Client: The target is a bacterial GST N-terminal domain-containing protein: MSETQEVTVYSRNHCPYCDQVKKYLQTNNIEYVEKNVELNEAFAEELWNMGMQSVPVTVIGENKILGMNVTKFKQVLNL

The starting design is an antibody Fv with heavy and light chains: VH: EVQLVQSGAEVKKPGSSVKVSCKASGGTFRKYAFSWVRQAPGQGLEWMGVIFPRVGFTNYAQKFQGRVTITADESTSTAYMELSSLRSEDTAVYYCARTDGIIGYTISWGQGTLVTVSS VL: NFMLTQPHSVSESPGKTVTISCTRSSGKFVYYLNQWYQQRPGSAPTTVIYEDNKRPSGVPDRFSGSIDSSSNSASLTISGLKTEDEADYYCQSIDDERNLTVFGGGTKLTVL

The predicted pose of the binder on its target:
């Protein structure tokens, strides 16, 4: 079974850190799925099941990155 | 506007348990996270744990793992913290705190519950 | 895990400006959200800064928050000090790996 590296960004409206994460991923040519927690309560529930109470949260495989943690992004994405 | 009202002060003996309640008014109880924070006399704030009532997720500070249980009852809009195997070092004011589950800041604090552990 | 270190006390005169520091021992402060709480004697804490530099409704604009990546610290700045600002102030951050909340040791602000 081939391994896939799916990238999901949990976001909200009016969120500068969310915008920074999305820009960082786009600049590095990383495709991602955005789950805006204000558009669907199920996305908020996914966030809470991770024990997270704020956004952005970026999920890459088993890694869950809170905020604009450039060090962790570089490490997980090999950049 | 949303208020958190906690149960009254308690005096406990070492080795016993205490259960503190935190009743939320204002309706949307399950939308938020509820944290418990304690403060020993003359000391700083110490985080104990959190519950996300909507999904039932709980997480506890390592220091309290195995002694603390945080629960919520939607029908009464009440969060609870139970601390077992009490010691004199557990003498503190215990606060509940409500955190917005999306923005991540504490919206309100309860008035605090003094728990005194003495022999 | 990490620690948040604050000065034990600071003091300043009414009308002046004070800055309270909060230094993170490991990991980068700039990566995580920071909050500040005010606690007057005999009262529960209240939030004065959230998301690094935002103020809840009702908190005056003389309260401001900032992050300094070079010193790995957060700062609470209070300008135009008033005697009512005498309180203990706590910084807070979070460890996203374990969803742990950490408070600084607190700073007693005296307005002389």
């Amino acid at each position: 079974m081939s391994e896939t590296q799916e990238v999901t960004v949990y976001s909200r409206n009016h969120c500068p850190y969310c915008d920074q994460v999305k820009k960082y991923l786009q600049t590095n040519n990383i495709e991602y799925v955005e789950k805006n927690v204000e558009l669907n309560e199920a996305f908020a529930e996914e966030l809470w099941n991770m024990g997270m109470q704020s956004v952005p949260v970026t999920v890459i495989g088993e890694n869950k990155i809170l905020g604009m943690n450039v060090t962790k992004f570089k490490q997980v994405l090999n950049l | 506007e949303v208020q958190l009202v906690q149960s009254g002060a308690e005096v406990k003996k070492p080795g016993s348990s205490v259960k503190v309640s935190c009743k939320a008014s204002g309706g949307t109880f399950r939308k938020y996270a509820f944290s418990w924070v304690r403060q020993a006399p003359g000391q700083g704030l110490e985080w104990m744990g959190v519950i996300f009532p909507r999904v039932g997720f709980t997480n506890y500070a390592q220091k309290f793992q195995g002694r603390v249980t945080i629960t919520a009852d939607e029908s009464t809009s009440t969060a609870y913290m139970e601390l077992s195997s009490l010691r004199s070092e557990d003498t503190a004011v215990y606060y509940c705190a409500r955190t917005d589950g999306i923005i991540g800041y504490t919206i309100s604090w309860g008035q605090g519950t003094l728990v005194t552990v003495s022999s | 895990n990490f620690m948040l270190t604050q000065p034990h006390s600071v003091s300043e005169s009414p009308g002046k400006t004070v800055t309270i520091s909060c230094t993170r021992s490991s990991g980068k402060f700039v990566y995580y959200l920071n909050q500040w709480y005010q606690q007057r004697p005999g009262s529960a804490p209240t939030t004065v800064i959230y998301e690094d530099n935002k103020r809840p409704s009702g908190v005056p604009d003389r309260f401001s928050g900032s992050i300094d990546s070079s010193s790995n610290s957060a700062s609470l700045t209070i300008s135009g000090l008033k005697t009512e600002d005498e309180a203990d102030y706590y910084c807070q951050s979070i460890d996203d790996e374990r969803n742990l909340t950490v408070f600084g040791g607190g700073t007693k602000l005296t307005v002389l």

How does it sit on the target?

Consultant: Structures and outcomes here are computed, not measured, with each swap's effect inferred from how a structure predictor scores the interface. Numbering is sequential along each chain, not by an antibody scheme.

In CDR-H2, heavy F52, V55 and F57 cover the target's surface around W48 and N49, while heavy R54 forms salt bridges with target E41 and E45. In CDR-H3, heavy I102 rests against target R12 and V37. The light chain meets target Y17 and L66 and lays light Y31 along target M68 to T71. This design is our first reference.

Client: Heavy F52 lies against target W48, G51, M52 and Q53. What does heavy F52→M do?

Consultant: The mutant is predicted to bind worse, so the reference stays. Methionine reaches target W48 and Q53 but not G51 or M52. Heavy I102 picks up target L47, but several other contacts go, including the backbone hydrogen bond from heavy G101 to target W48. A flat, rigid ring probably supports this patch better than a flexible chain.

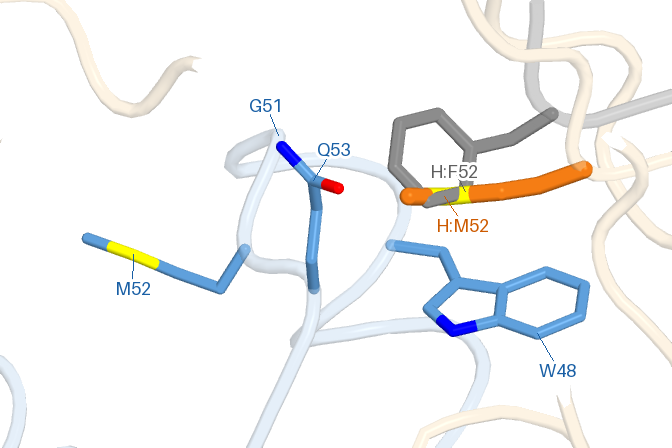
Heavy F52→M beside target W48, G51, M52 and Q53, with the old side chain gray, the new one orange and target residues blue. Only one of the repeated predictions is pictured each time, with dashes for its possible hydrogen bonds; the discussion ignores those that don't recur across predictions.

Client: Heavy F57 contacts target N49, M50 and G51. How about heavy F57→Q?

Consultant: It is about level by the score and is not kept. Glutamine only grazes target W48, N49 and G51, while heavy N59 and light Y32 gain hydrogen bonds. Either the ring contributes little or those bonds make up for it.

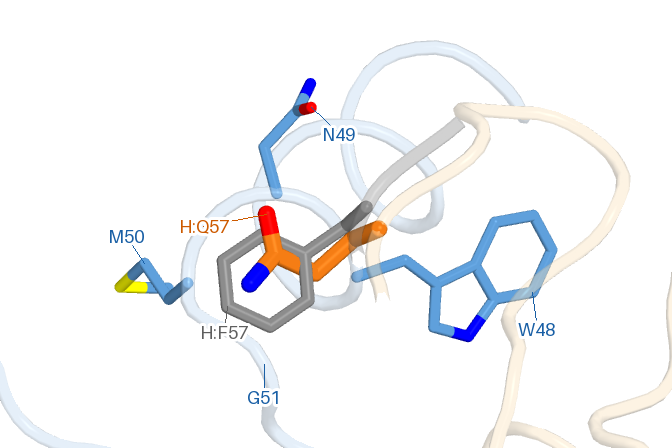
Heavy F57→Q with target W48, N49, M50 and G51.

Client: And heavy V55→Q? The valine nestles against target E45, W48 and N49.

Consultant: That mutant is predicted to bind far worse, and valine stays. The prediction cannot place the antibody reliably, so there are no new contacts to interpret. A compact, nonpolar side chain may fit against this target helix where a longer, polar one cannot.

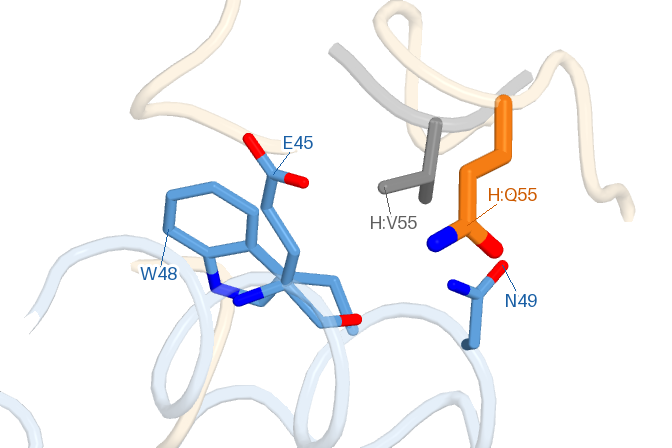
Heavy V55→Q laid onto the reference pose, with target E45, W48 and N49.

Client: What if heavy F57→I replaces the ring that touches target N49, M50 and G51?

Consultant: Predicted binding is essentially unchanged, as is the reference. Isoleucine holds only target N49, and light Y32 gains a backbone hydrogen bond to target Y17. The ring's wider coverage appears dispensable.

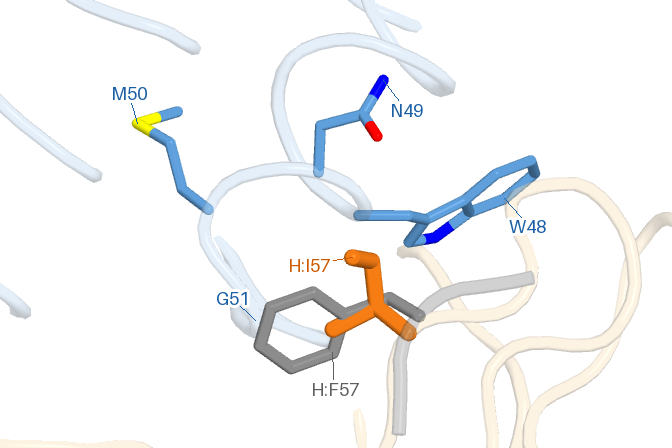
Heavy F57→I near target W48 through G51.

Client: Light T101, in CDR-L3, has no consistent contact with the target. What happens with light T101→Y?

Consultant: This mutant is predicted to bind better and becomes the reference. Tyrosine reaches target Q53, although light N99 loses its hydrogen bond to the backbone of target G51. The larger side chain likely fills space that threonine leaves open.

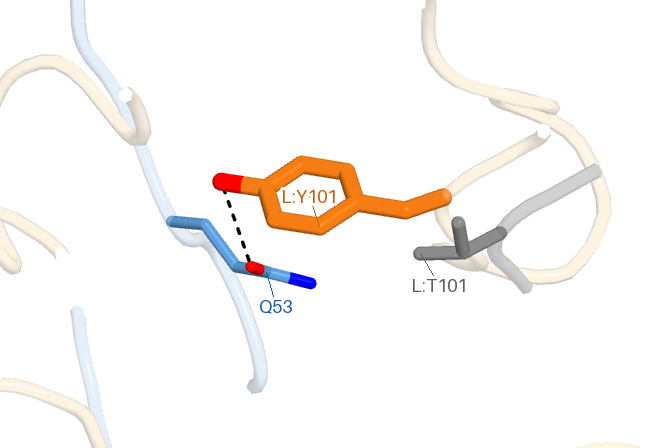
Light T101→Y with target Q53.

Client: In this reference, heavy F57 touches target N49 and G51. How does heavy F57→L fare?

Consultant: It is inferior by the score and is set aside. Leucine only brushes target W48, N49 and G51, though polar contacts appear elsewhere. Glutamine makes similarly faint contact at no cost in the earlier reference, so the contacts do not explain this drop.

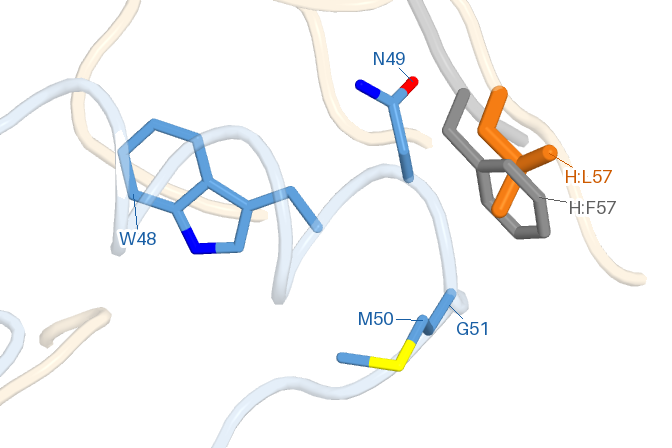
Heavy F57→L alongside target W48 through G51.

Client: Light L33, in CDR-L1, leans on target Y17. What about light L33→P?

Consultant: The mutant is superior by the score, so the reference now carries light P33 as well as light Y101. Proline still touches target Y17, while light V30 loses a backbone hydrogen bond to it. No added contact explains the gain. Proline restricts the backbone and might favor a loop shape that suits the target.

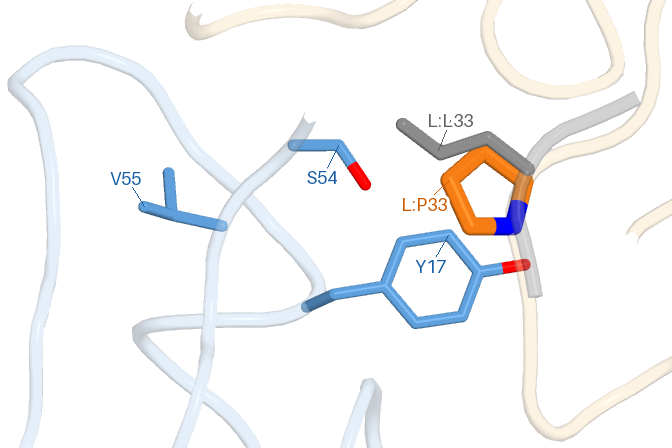
Light L33→P with target Y17, S54 and V55.

Client: Light Y31 runs along target M68, N69, V70 and T71. It pairs backbones with target M68 and hydrogen bonds to both the side chain and backbone of target T71. What does light Y31→T do?

Consultant: It is predicted to bind far worse, so tyrosine remains. Threonine contacts target G67, M68 and N69 and hydrogen bonds to the M68 backbone, but falls short of V70 and T71. Heavy I102 also loses its backbone pairing with target Q53. A hydroxyl alone seems insufficient without the ring that carries it out to target T71.

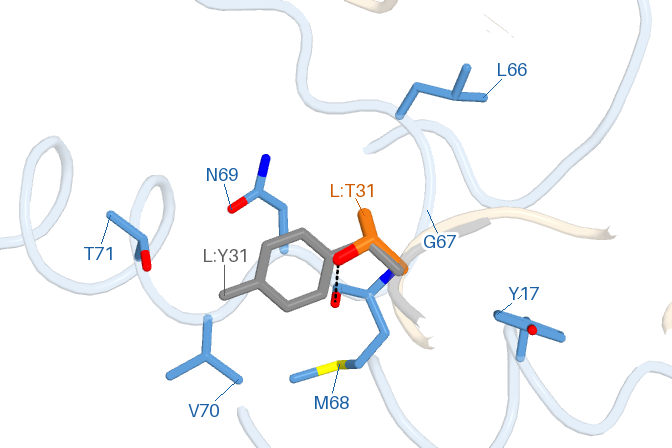
Light Y31→T with target Y17 and L66 through T71.

Client: Heavy I103, in CDR-H3, sits against target R12. And heavy I103→S?

Consultant: There is no appreciable change by the score, and the reference stands. Serine also touches target R12, and light K54 gains a hydrogen bond to the backbone of target H14. Isoleucine's hydrophobic bulk looks unnecessary here.

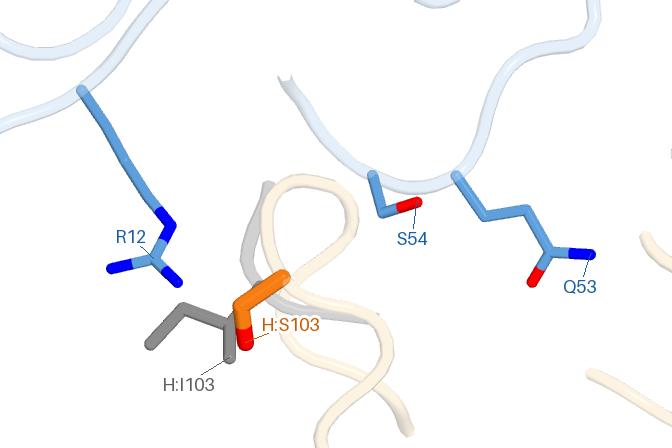
Heavy I103→S near target R12, Q53 and S54.

Client: Heavy F57→R puts a charge where the ring meets target N49 and G51. How does that compare?

Consultant: It is predicted to bind about as well, so the reference is unchanged. Arginine keeps the contact with target G51 and hydrogen bonds to the backbone of target N49, while heavy T99 gains a bond to target Q53. This looks like an even trade of ring contact for polar contact.

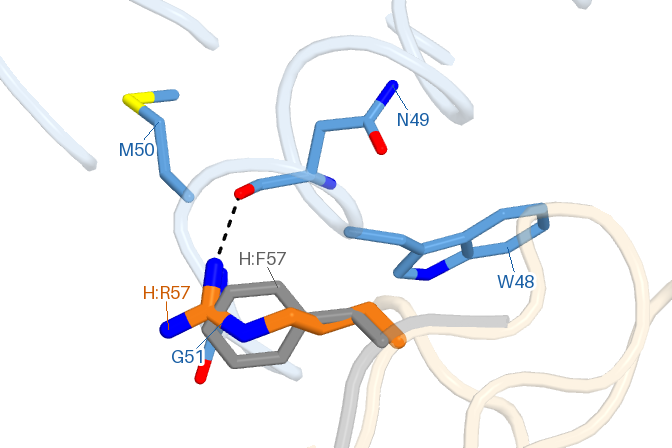
Heavy F57→R beside target W48 through G51.

Client: Light D96, in CDR-L3, just skims target L66 and N69. What comes of light D96→W?

Consultant: By the score it is far inferior, and aspartate stays. Tryptophan does settle against target L66, but heavy F57 loses target N49, and heavy I102 loses both target R12 and its backbone pairing with target Q53. The bulky ring may shift the whole Fv, making one local contact at the heavy chain's expense.

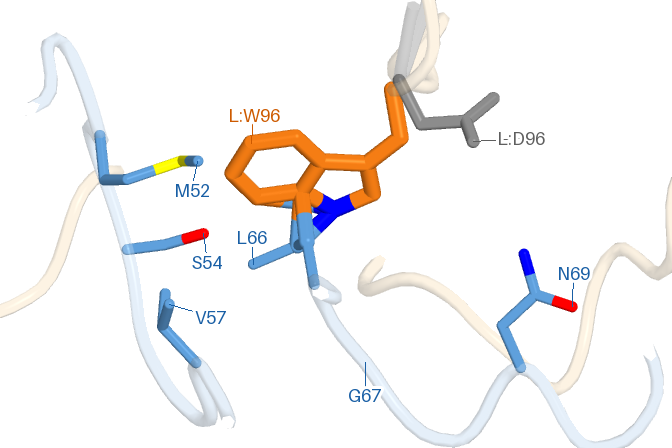
Light D96→W among target M52, S54, V57, L66, G67 and N69.

Client: Light Y31→G removes the side chain that spans target M68 to T71. What is the result?

Consultant: The mutant is predicted to bind worse and is not kept. Glycine makes backbone hydrogen bonds with target Y17 and M68, but the ring's contacts vanish, and light P33 leaves target Y17. Both replacements suggest that tyrosine's reach matters. New contacts from light Y32 and Y101 may cushion this loss, though why glycine costs less than threonine is uncertain.

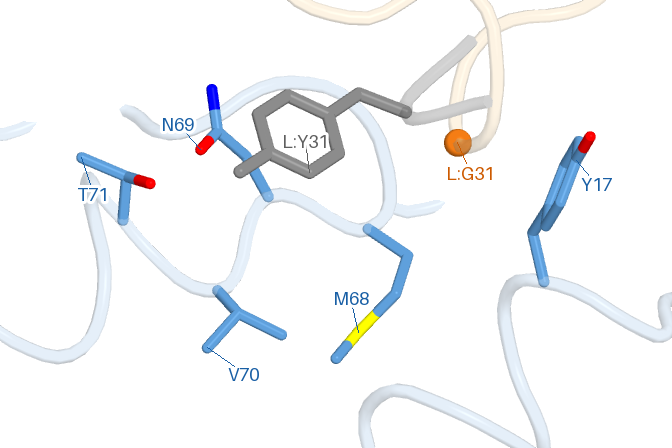
Light Y31→G with target Y17 and M68 through T71.

Client: Consider heavy F57→R + heavy I103→S + light L100→A. Heavy F57 touches target N49 and G51, heavy I103 touches target R12, and light L100 has no lasting target contact.

Consultant: The combination is predicted to bind better, and all three swaps enter the reference. Heavy R57 hydrogen bonds to the backbone of target N49 and touches target G51, heavy S103 stays against target R12, and light A100 has no steady partner. Heavy N59, light V30 and light K54 gain hydrogen bonds to target G51, Y17 and H14, respectively. Meanwhile heavy F52 loses target M52, and heavy G104 loses its backbone bond with target Q53.

Each heavy swap is neutral alone, but light L100→A never appears alone, so the gain cannot be assigned to any one swap. Together they may let the loops settle differently.

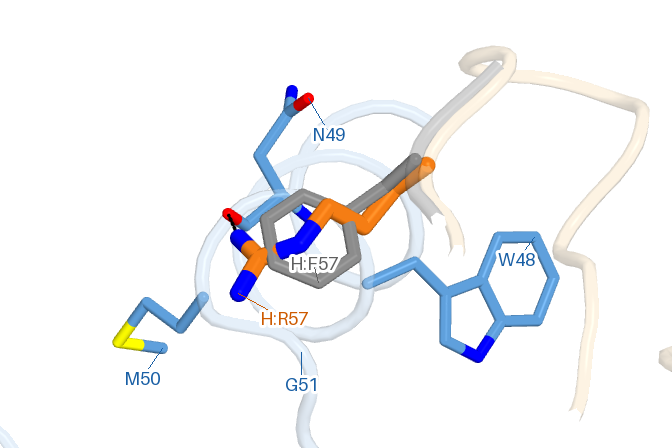
Heavy F57→R, one of the three combined swaps, with target W48 through G51.

Client: Heavy S103 now lies against target R12. What about heavy S103→H?

Consultant: This one is inferior by the score, so serine stays. Histidine touches target R12 and hydrogen bonds to it, and the contacts just lost by heavy F52 and G104 return. However, light V30 loses its bond to target Y17, and light N99 loses target G51 and Q53. Accommodating the ring may disturb the light chain's fit.

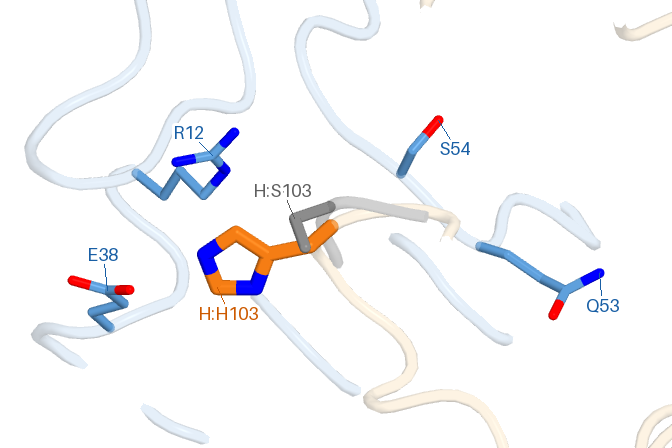
Heavy S103→H with target R12, E38, Q53 and S54.

Client: Heavy V50, in CDR-H2, contacts target Q53. How does heavy V50→I do?

Consultant: The two are roughly tied by the score, and valine is retained. Isoleucine touches the same residue, so its extra carbon apparently adds little.

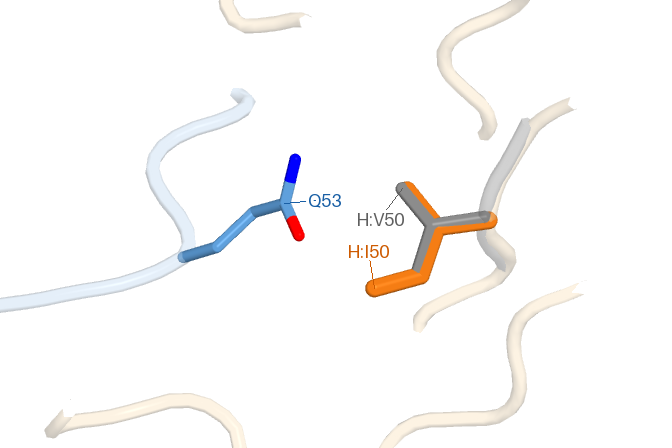
Heavy V50→I beside target Q53.

Client: And heavy S103→R, where serine meets target R12?

Consultant: It is predicted to bind worse, leaving the reference in place. Arginine forms a salt bridge with target E38, but also lies against target R12, bringing two positive charges together. Repulsion may outweigh the bridge. Since histidine also does poorly while isoleucine is tolerated in an earlier reference, large polar side chains may simply fit badly here.

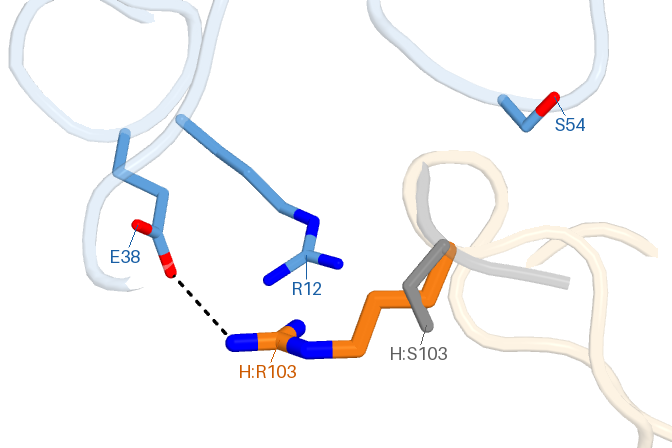
Heavy S103→R with target R12, E38 and S54.

Client: Which design is best overall?

Consultant: The one carrying heavy F57→R + heavy I103→S + light L33→P + light L100→A + light T101→Y, which is predicted to bind far better than the start, with a confidently modelled interface. Its sequences are: VH: EVQLVQSGAEVKKPGSSVKVSCKASGGTFRKYAFSWVRQAPGQGLEWMGVIFPRVGRTNYAQKFQGRVTITADESTSTAYMELSSLRSEDTAVYYCARTDGISGYTISWGQGTLVTVSS VL: NFMLTQPHSVSESPGKTVTISCTRSSGKFVYYPNQWYQQRPGSAPTTVIYEDNKRPSGVPDRFSGSIDSSSNSASLTISGLKTEDEADYYCQSIDDERNAYVFGGGTKLTVL

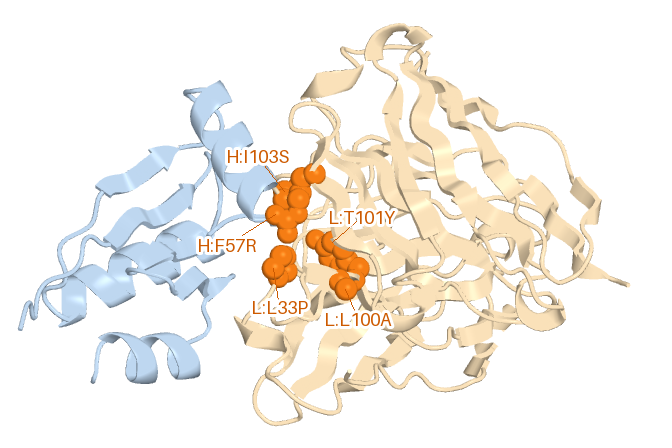
The whole final complex, with the target pale blue, the binder pale orange and side chains that differ from the start as orange spheres.

Client: So what does this target want from a binder?

Consultant: The predictions favor aromatic rings at three places: heavy F52 by target W48, light Y31 along target M68 to T71, and light Y101 against target Q53. They also favor compact, nonpolar heavy V55 against the target helix and proline at light 33 beside target Y17. The salt bridges from heavy R54 to target E41 and E45, and the backbone pairing of heavy I102 with target Q53 and V55, support the modelled interface, though no swap tests those positions.

Heavy 57 accepts several side chains. Arginine there is favored in combination with small residues at heavy 103 and light 100.

The predictions argue most strongly against glutamine at heavy 55, threonine at light 31 and tryptophan at light 96. They also disfavor glycine at light 31, methionine at heavy 52, leucine at heavy 57, and histidine or arginine at heavy 103. An added hydrogen bond, salt bridge or ring contact has to be weighed against nearby charges and the fit of both chains.